Engineer: The target is an N-acetyltransferase domain-containing protein from Desulfovibrionaceae: MRLVPFEPAHLERLELREFDRLGVVGLGDGRDLGRLAEFYARSGPAFTVLVRGCVAACAGVAVQPGATGNAWMFSGTLIGEQPVAVARAIRRGLEDIECEHGLTRIQTTAHHSLDLPPRWYAFLGFSREGLLRRLVGDDDYYLYARVR

The starting design is a 93-residue minibinder: SESALERLRRAMRGEATREEIAEDIEALEELIVRELERQGKELDEEVVERALERAEERHEDPEVAELFFSLRFALLEGFNPVKALEDLRRLFQ

Modelled complex:
């Protein structure tokens, strides 16, 4: 298992699990994976987790003014080959970004109907702060944050 | 047992060794194998969670505690327990 800098091509090579998305659905073209990957690469620090030389996960933080970041993650099926190493690497990567970029708040969202994010969010040190009504069209999202 | 009590006393003082960490890993492996044999391919989450919480509490070294915390997450998230334990062993060594 290795961490490398994120590149947009890494997200295209990732085989996604149905439930392993963390992130803010941005104001841009959120439906085009290639455009999302380019946005994430430009918006702040990001990394790719390689398992046996193949992309297992991509994660990062879109940094905004005021020392706040918006966390995002996509995970694939290769996580399951080294699940402890990958989980720890993602958590440490987020902590390193927080420290290196002087972030006092990292936030993320999840669709209000999903039950999956609570374990990942808790593991990554997030707490639920509220409900964001109609964040994406008619869909409501829970807001999660970790605050230093 | 006496061995377990002796290890607990040292861990409370922050004196855990690499051998003691390896013994905790081995004990978790044995517990998980026994639970899988008893329950088919399903783990009793409460039994596993209690064992891992005890292991996490025994180690004041943040690096060691993080490893067991990450294993607990992986098992509760539903990753394959054999692969998770093999992964823990690689990370510890």
């Amino acid at each position: 298992m290795r961490l490398v800098p994120f590149e947009p091509a890494h997200l295209e090579r990732l085989e996604l699990r149905e439930f392993d998305r963390l992130g803010v659905v941005g104001l841009g073209d959120g439906r085009d994976l290639g455009r999302l990957a380019e946005f994430y690469a430009r918006s702040g620090p990001a990394f790719t987790v390689l398992v046996r030389g193949c992309v297992a996960a991509c994660a990062g933080v879109a940094v905004q003014p005021g020392a706040t970041g918006n966390a995002w993650m996509f995970s694939g099926t290769l996580i399951g080959e080294q699940p402890v190493a990958v989980a720890r690497a993602i958590r440490r990567g987020l902590e390193d970004i927080e420290c290196e970029h002087g972030l006092t708040r990292i936030q993320t969202t999840a669709h209000h109907s999903l039950d999956l994010p609570p374990r990942w969010y808790a593991f990554l040190g997030f707490s639920r702060e509220g409900l964001l009504r109609r964040l994406v069209g008619d869909d409501d999202y829970y807001l999660y944050a970790r605050v230093r | 047992s006496e061995s377990a009590l002796e290890r607990l006393r040292r861990a409370m003082r922050g004196e855990a060794t690499r051998e003691e960490i390896a013994e905790d890993i081995e004990a978790l492996e044995e517990l998980i194998v026994r639970e899988l044999e008893r329950q088919g391919k399903e783990l009793d989450e409460e039994v596993v969670e209690r064992a891992l919480e005890r292991a996490e509490e025994r180690h004041e070294d943040p690096e060691v505690a993080e490893l067991f915390f990450s294993l607990r997450f992986a098992l509760l998230e539903g990753f394959n327990p054999v692969k998770a334990l093999e992964d823990l062993r690689r990370l510890f060594q």

Where do they meet?

Analyst: Every structure and outcome here is a computed prediction, untested by experiment. The site is mostly helical, spanning target I79 to E95 along with R119, W120 and F123. It offers nonpolar surface at I79, P83, V84, A87, W120 and F123, beside the positively charged R88, R91 and R92. The binder covers it with helices 3 and 4 and the loop between them. Each variant is compared with the parent, meaning the best design so far.

Engineer: What does F73E do in binder helix 3?

Analyst: Predicted binding is greatly reduced. Binder F73 lies against target A87, R119, W120 and F123, whereas the glutamate variant has no reliable placement. Even with an arginine nearby, a carboxylate is probably a poor substitute for a ring on this largely nonpolar patch.

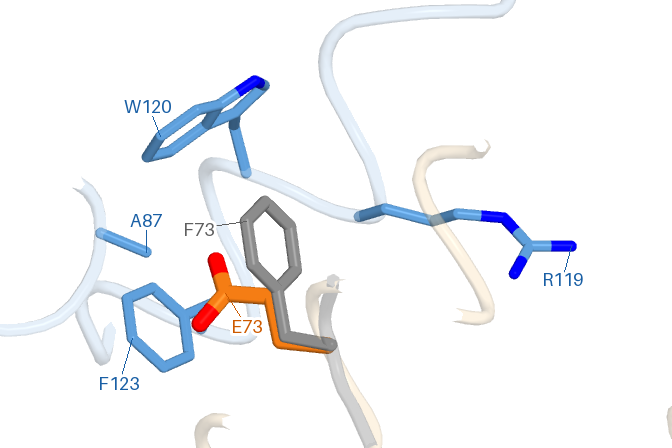
F73E laid onto the parent's pose, with the old side chain gray, the new one orange, and target A87, R119, W120 and F123 blue. Throughout, dashed lines are the polar contacts of just the one model drawn; the discussion ignores those that don't recur across predictions.

Engineer: And E66L, on the same helix?

Analyst: It is far inferior by the score. Binder E66 rests against target R88 and R92 and forms salt bridges with R91 and R92, although the like-charged target E95 is close. With leucine, the binding geometry is uncertain. Losing the charge that pairs with those arginines is the likely cost.

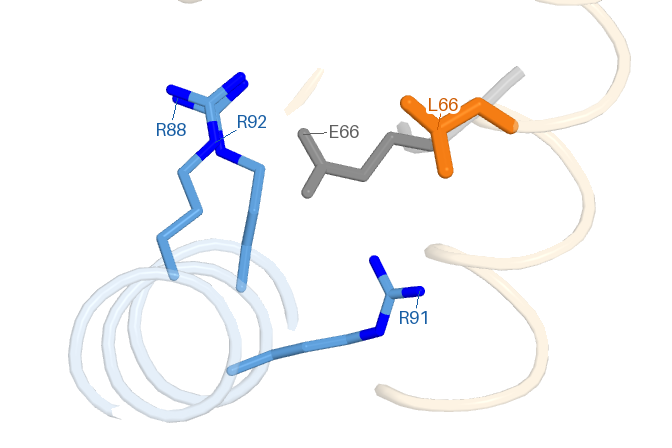
E66L overlaid on the parent's pose, with target R88, R91 and R92.

Engineer: How about E66F?

Analyst: The predicted effect is strongly negative, and no dependable pose emerges. An aromatic ring can stack against arginine, but here that apparently cannot replace the glutamate's salt bridges to target R91 and R92. The parent keeps E66.

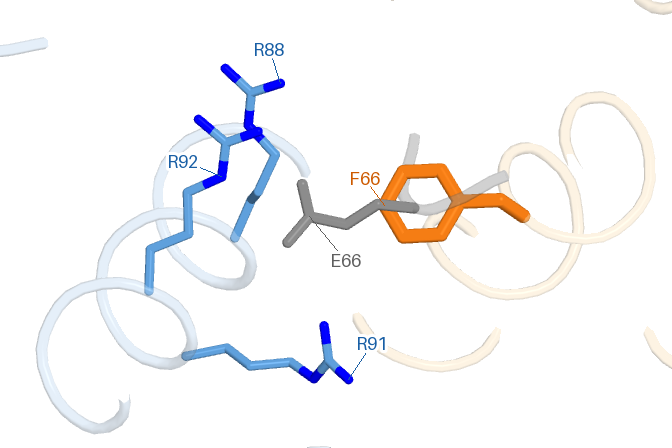
E66F placed on the parent's pose beside target R88, R91 and R92.

Engineer: What happens with F79H, in the binder loop after helix 3?

Analyst: It is predicted to destabilize the complex severely. Binder F79 covers target I79, G80 and P83, while the histidine variant cannot be placed with confidence. Histidine is smaller and more polar, which plausibly suits this nonpolar surface less well.

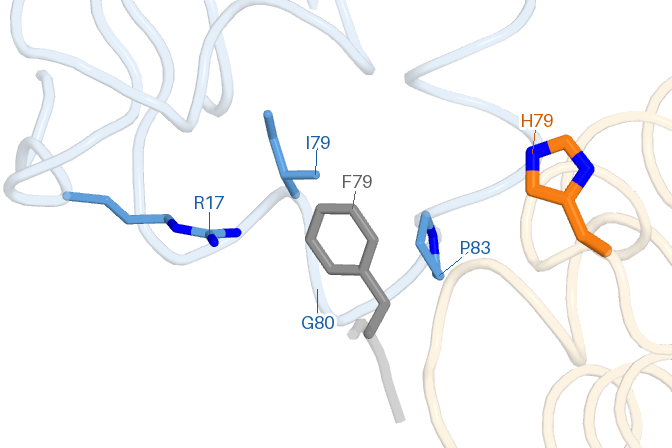
F79H superimposed on the parent's pose, with target R17, I79, G80 and P83.

Engineer: And F79W?

Analyst: Predicted binding is reduced, though less than with histidine. Tryptophan still meets target I79 and P83 but loses the contact with G80. Taken together, the two edits suggest that this spot prefers phenylalanine's shape as well as its nonpolar character.

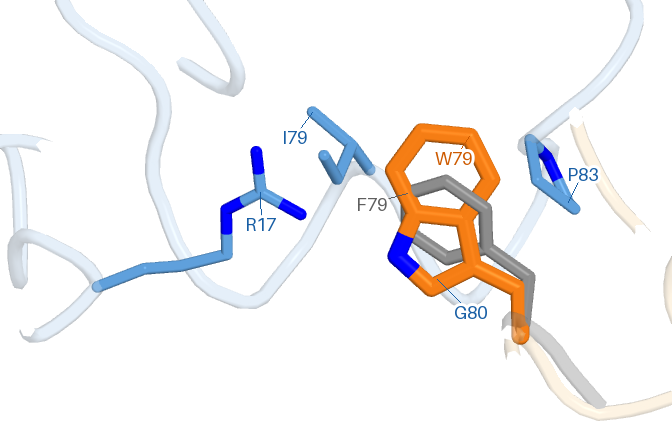
F79W near target R17, I79, G80 and P83.

Engineer: In binder helix 4, what does A84L give?

Analyst: A variant far inferior by the score. Binder A84 only grazes target P83 and V84, and with leucine there is no trustworthy pose. A light contact need not mean spare room: the larger side chain may crowd the target or the binder's own helices.

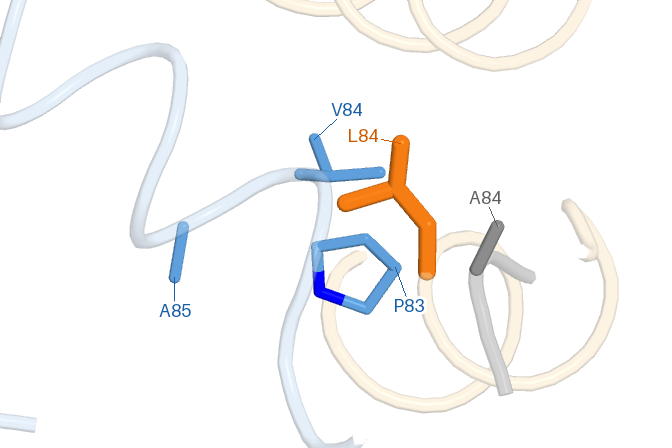
A84L laid onto the parent's pose, with target P83, V84 and A85.

Engineer: What about E63D in helix 3?

Analyst: Predicted binding is improved, and this variant becomes the parent. Both glutamate and aspartate form a salt bridge with target R92, so the contacts do not explain the gain. Possibly the shorter side chain gives up less freedom when it pairs.

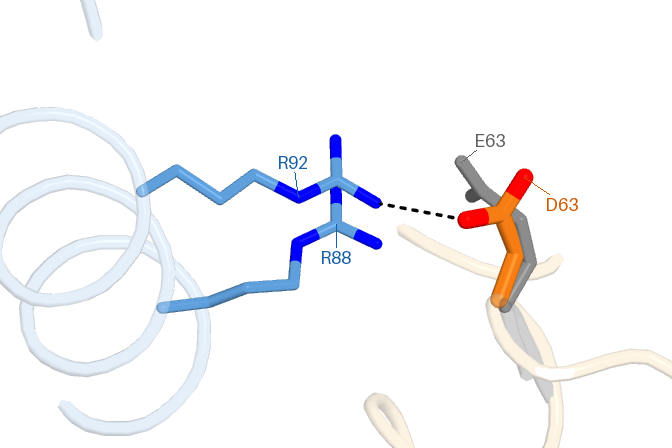
E63D with target R88 and R92.

Engineer: With D63 in place, how does D87E in helix 4 fare?

Analyst: Its predicted effect is strongly negative. Binder D87 nestles against target Q82, P83, V84 and A85 and hydrogen bonds to the backbone of V84 and A85. The glutamate variant has no reliable pose despite keeping the charge. Backbone groups can do little to adjust, so the extra methylene probably puts the carboxylate out of position.

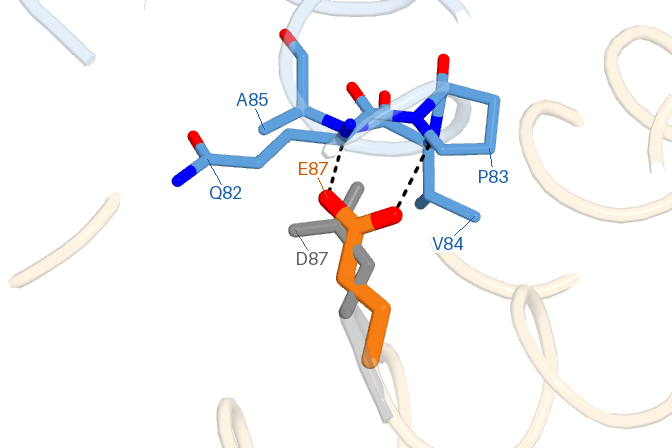
D87E beside target Q82, P83, V84 and A85.

Engineer: What does L67P do in helix 3?

Analyst: It is predicted to destabilize the complex greatly. In this parent, binder L67 only brushes target V84 and R88, yet proline leaves the docking uncertain. Proline lacks the backbone hydrogen that a helix needs, so it may distort the helix carrying much of the interface.

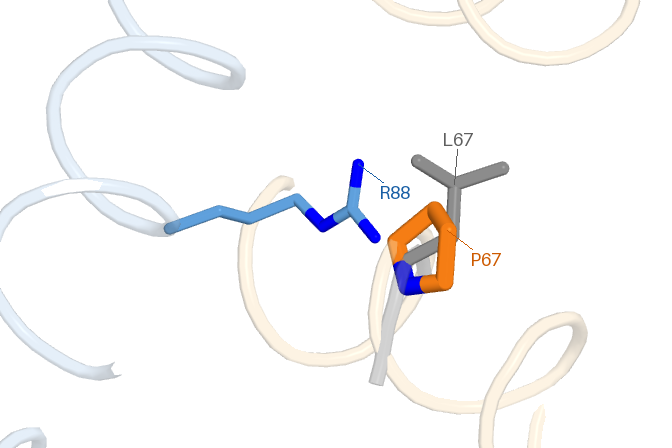
L67P next to target R88.

Engineer: Back in helix 4, what about D87F?

Analyst: Predicted binding is sharply reduced, with no convincing placement. A phenyl ring cannot reproduce aspartate's hydrogen bonds to the backbone of target V84 and A85, and it may also be too bulky for the space.

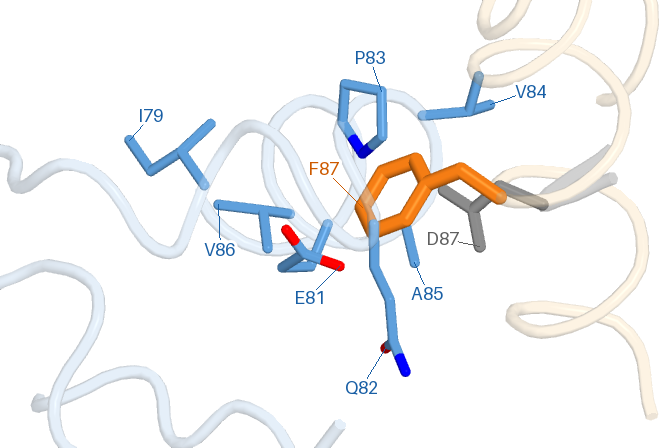
D87F overlaid on the parent's pose, with target I79 and E81 through V86.

Engineer: And L71F in helix 3?

Analyst: Predicted binding is essentially unchanged. Leucine and phenylalanine both lean on target V84, and the ring finds no new partner. The position seems to tolerate either nonpolar side chain, and the parent keeps L71.

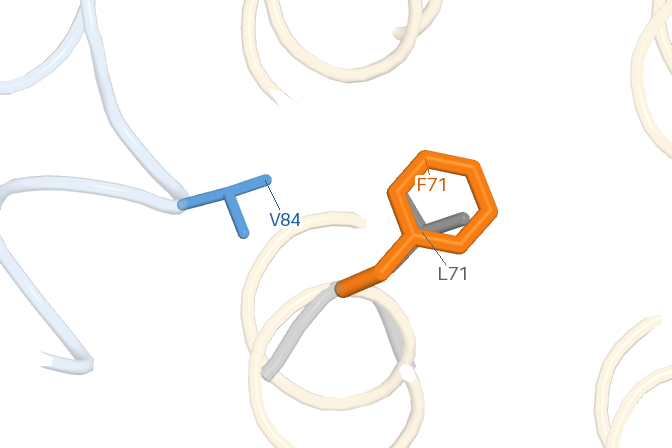
L71F with target V84.

Engineer: How does E66Q compare?

Analyst: It is far inferior by the score, and its pose is uncertain. Glutamine has nearly glutamate's shape and can hydrogen bond, but it cannot form salt bridges with target R91 and R92. Alongside the leucine and phenylalanine results, this points to negative charge as what binder position 66 needs.

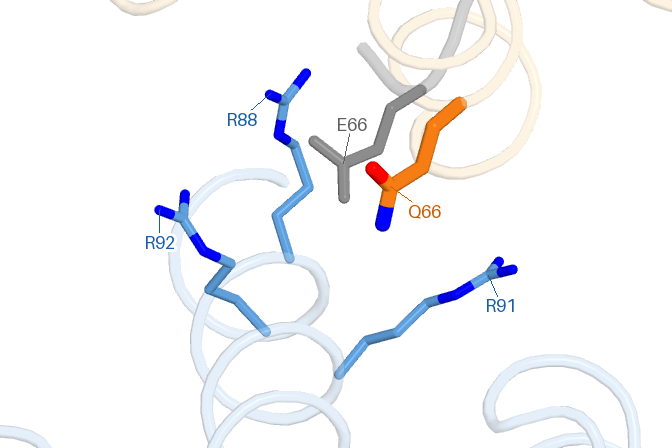
E66Q beside target R88, R91 and R92.

Engineer: What comes of D87T?

Analyst: A large negative predicted effect, with no dependable docking. Threonine is small and polar, but also neutral and branched, and its hydroxyl probably cannot engage the target backbone at V84 and A85 as aspartate does. Considering glutamate and phenylalanine too, binder position 87 appears to need a carboxylate at just this reach.

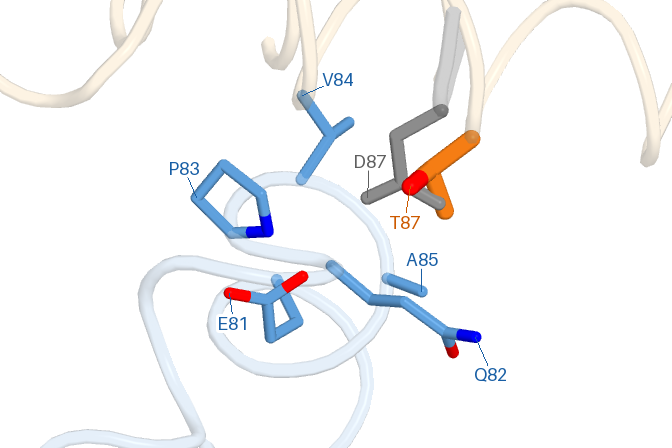
D87T placed on the parent's pose, with target E81 through A85.

Engineer: And A84V, also in helix 4?

Analyst: Predicted binding is greatly reduced. Valine presses on target P83, which alanine only skimmed, and contacts shift elsewhere. Binder E66 trades its packing against target R88 for a salt bridge, and binder S70 gains contact with that arginine. However, binder D63 loses its salt bridge to target R92, and binder L71 parts from target V84. As with leucine, extra bulk seems to disturb how the binder sits.

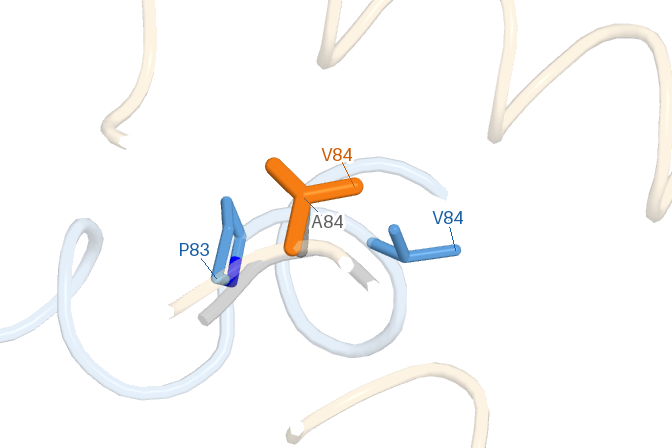
A84V near target P83 and V84.

Engineer: What does L67S do in helix 3?

Analyst: It is predicted to stabilize the complex, and it joins E63D in the parent. Where leucine made only glancing contact, serine hydrogen bonds to target R88. Binder S70 and L91 also come to rest against R88. A small polar side chain may let the arginine settle in, without the strain proline would put on the helix.

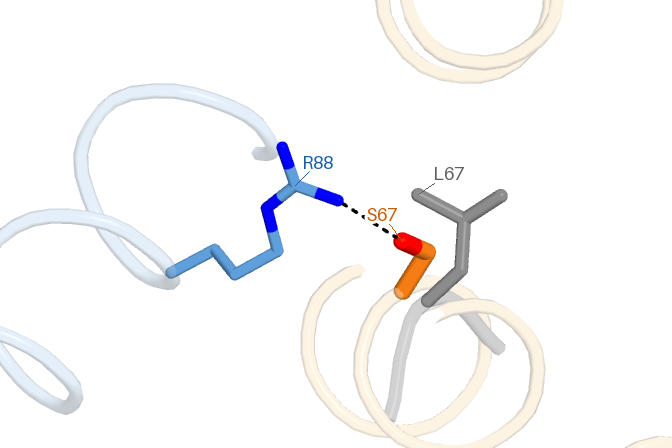
L67S with target R88.

Engineer: From that parent, how about S70A, a turn further along?

Analyst: The predicted effect is negative. Binder S70 touches target R88 and F123, but alanine retains only F123, and binder D87 also loses its packing against target P83. Although alanine generally favors helices, the serine hydroxyl seems to help the fit here, so S70 stays.

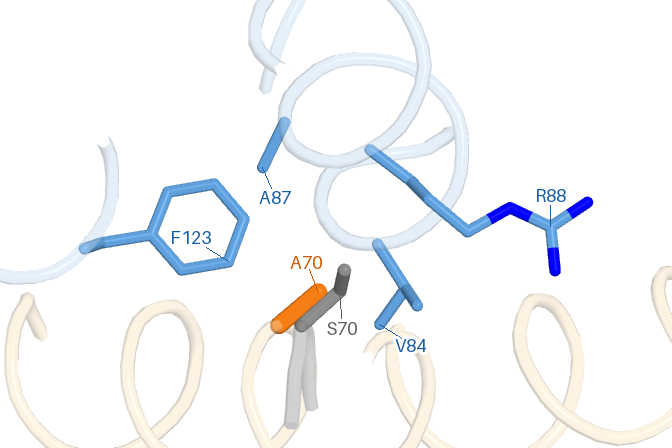
S70A among target V84, A87, R88 and F123.

Engineer: What about E53R, in binder helix 2?

Analyst: Predicted binding is about the same, so the edit is not carried forward. Neither side chain makes a lasting contact with the target, which may be why reversing the charge matters little. Binder S70 loses contact with target R88 without evident cost, so that contact alone may not explain the S70A result.

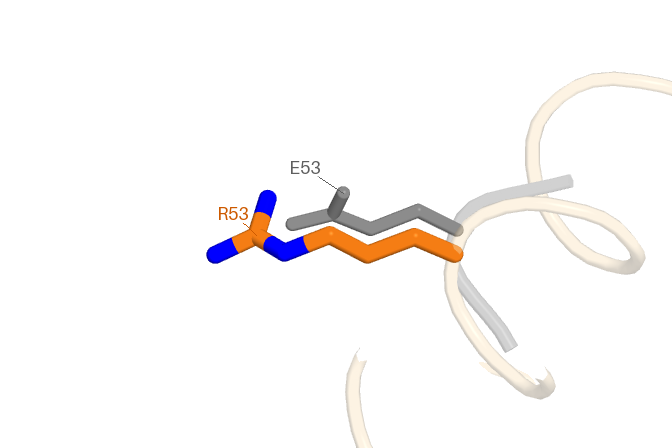
E53R, with no target residue close enough to draw.

Engineer: And A55V, on the same helix?

Analyst: It is superior by the score and becomes the parent. Neither alanine nor valine touches the target consistently, so the contacts offer no explanation. Valine might improve packing within the binder, but that is conjecture.

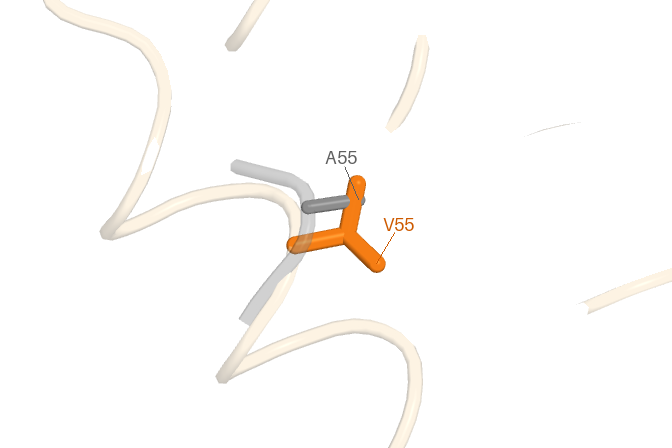
A55V, with no target residue near enough to show.

Engineer: Which design is best overall?

Analyst: The one carrying E63D, L67S and A55V: SESALERLRRAMRGEATREEIAEDIEALEELIVRELERQGKELDEEVVERALERVEERHEDPDVAESFFSLRFALLEGFNPVKALEDLRRLFQ

It is far superior to the start by the score, and its predicted interface is confident. In that interface, binder E45 also forms a salt bridge with target R119, and binder L76 lies against R119 while keeping its backbone hydrogen bond to it. Neither addition can be traced to a particular edit.

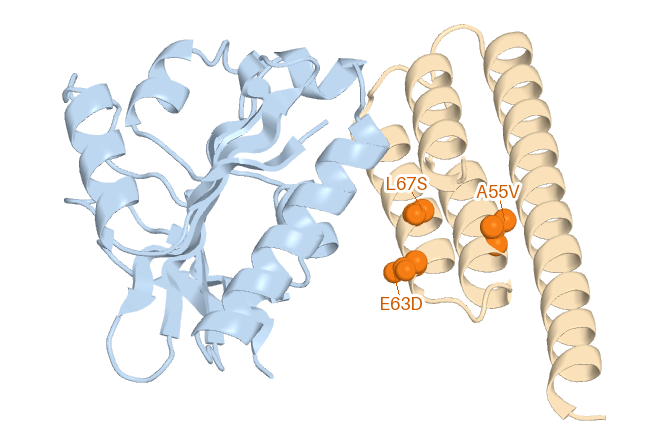
The whole final complex, with the target pale blue, the binder pale orange, and side chains that differ from the start as orange spheres.

Engineer: So what does this target want from a binder?

Analyst: The predictions favor closely fitted nonpolar contacts with precisely placed acids. On the nonpolar side, they favor phenylalanine at binder 73, against target A87, R119, W120 and F123, and at binder 79, against target I79, G80 and P83. Binder 71 accepts leucine or phenylalanine. Binder F69, A74 and L91 add packing and K83 pairs with target E81, though no edit tests them.

Among the acids, the favored choices are aspartate at binder 87 for the backbone of target V84 and A85, glutamate at binder 66 for target R91 and R92, and aspartate at binder 63 for target R92. Serines at binder 67 and 70 are preferred beside target R88, as is valine at binder 55, away from the interface.

In the binder, the predictions argue against neutralizing E66, putting an acid at 73, swapping F79 for histidine or tryptophan, enlarging A84, placing proline at 67, or replacing D87, even with glutamate.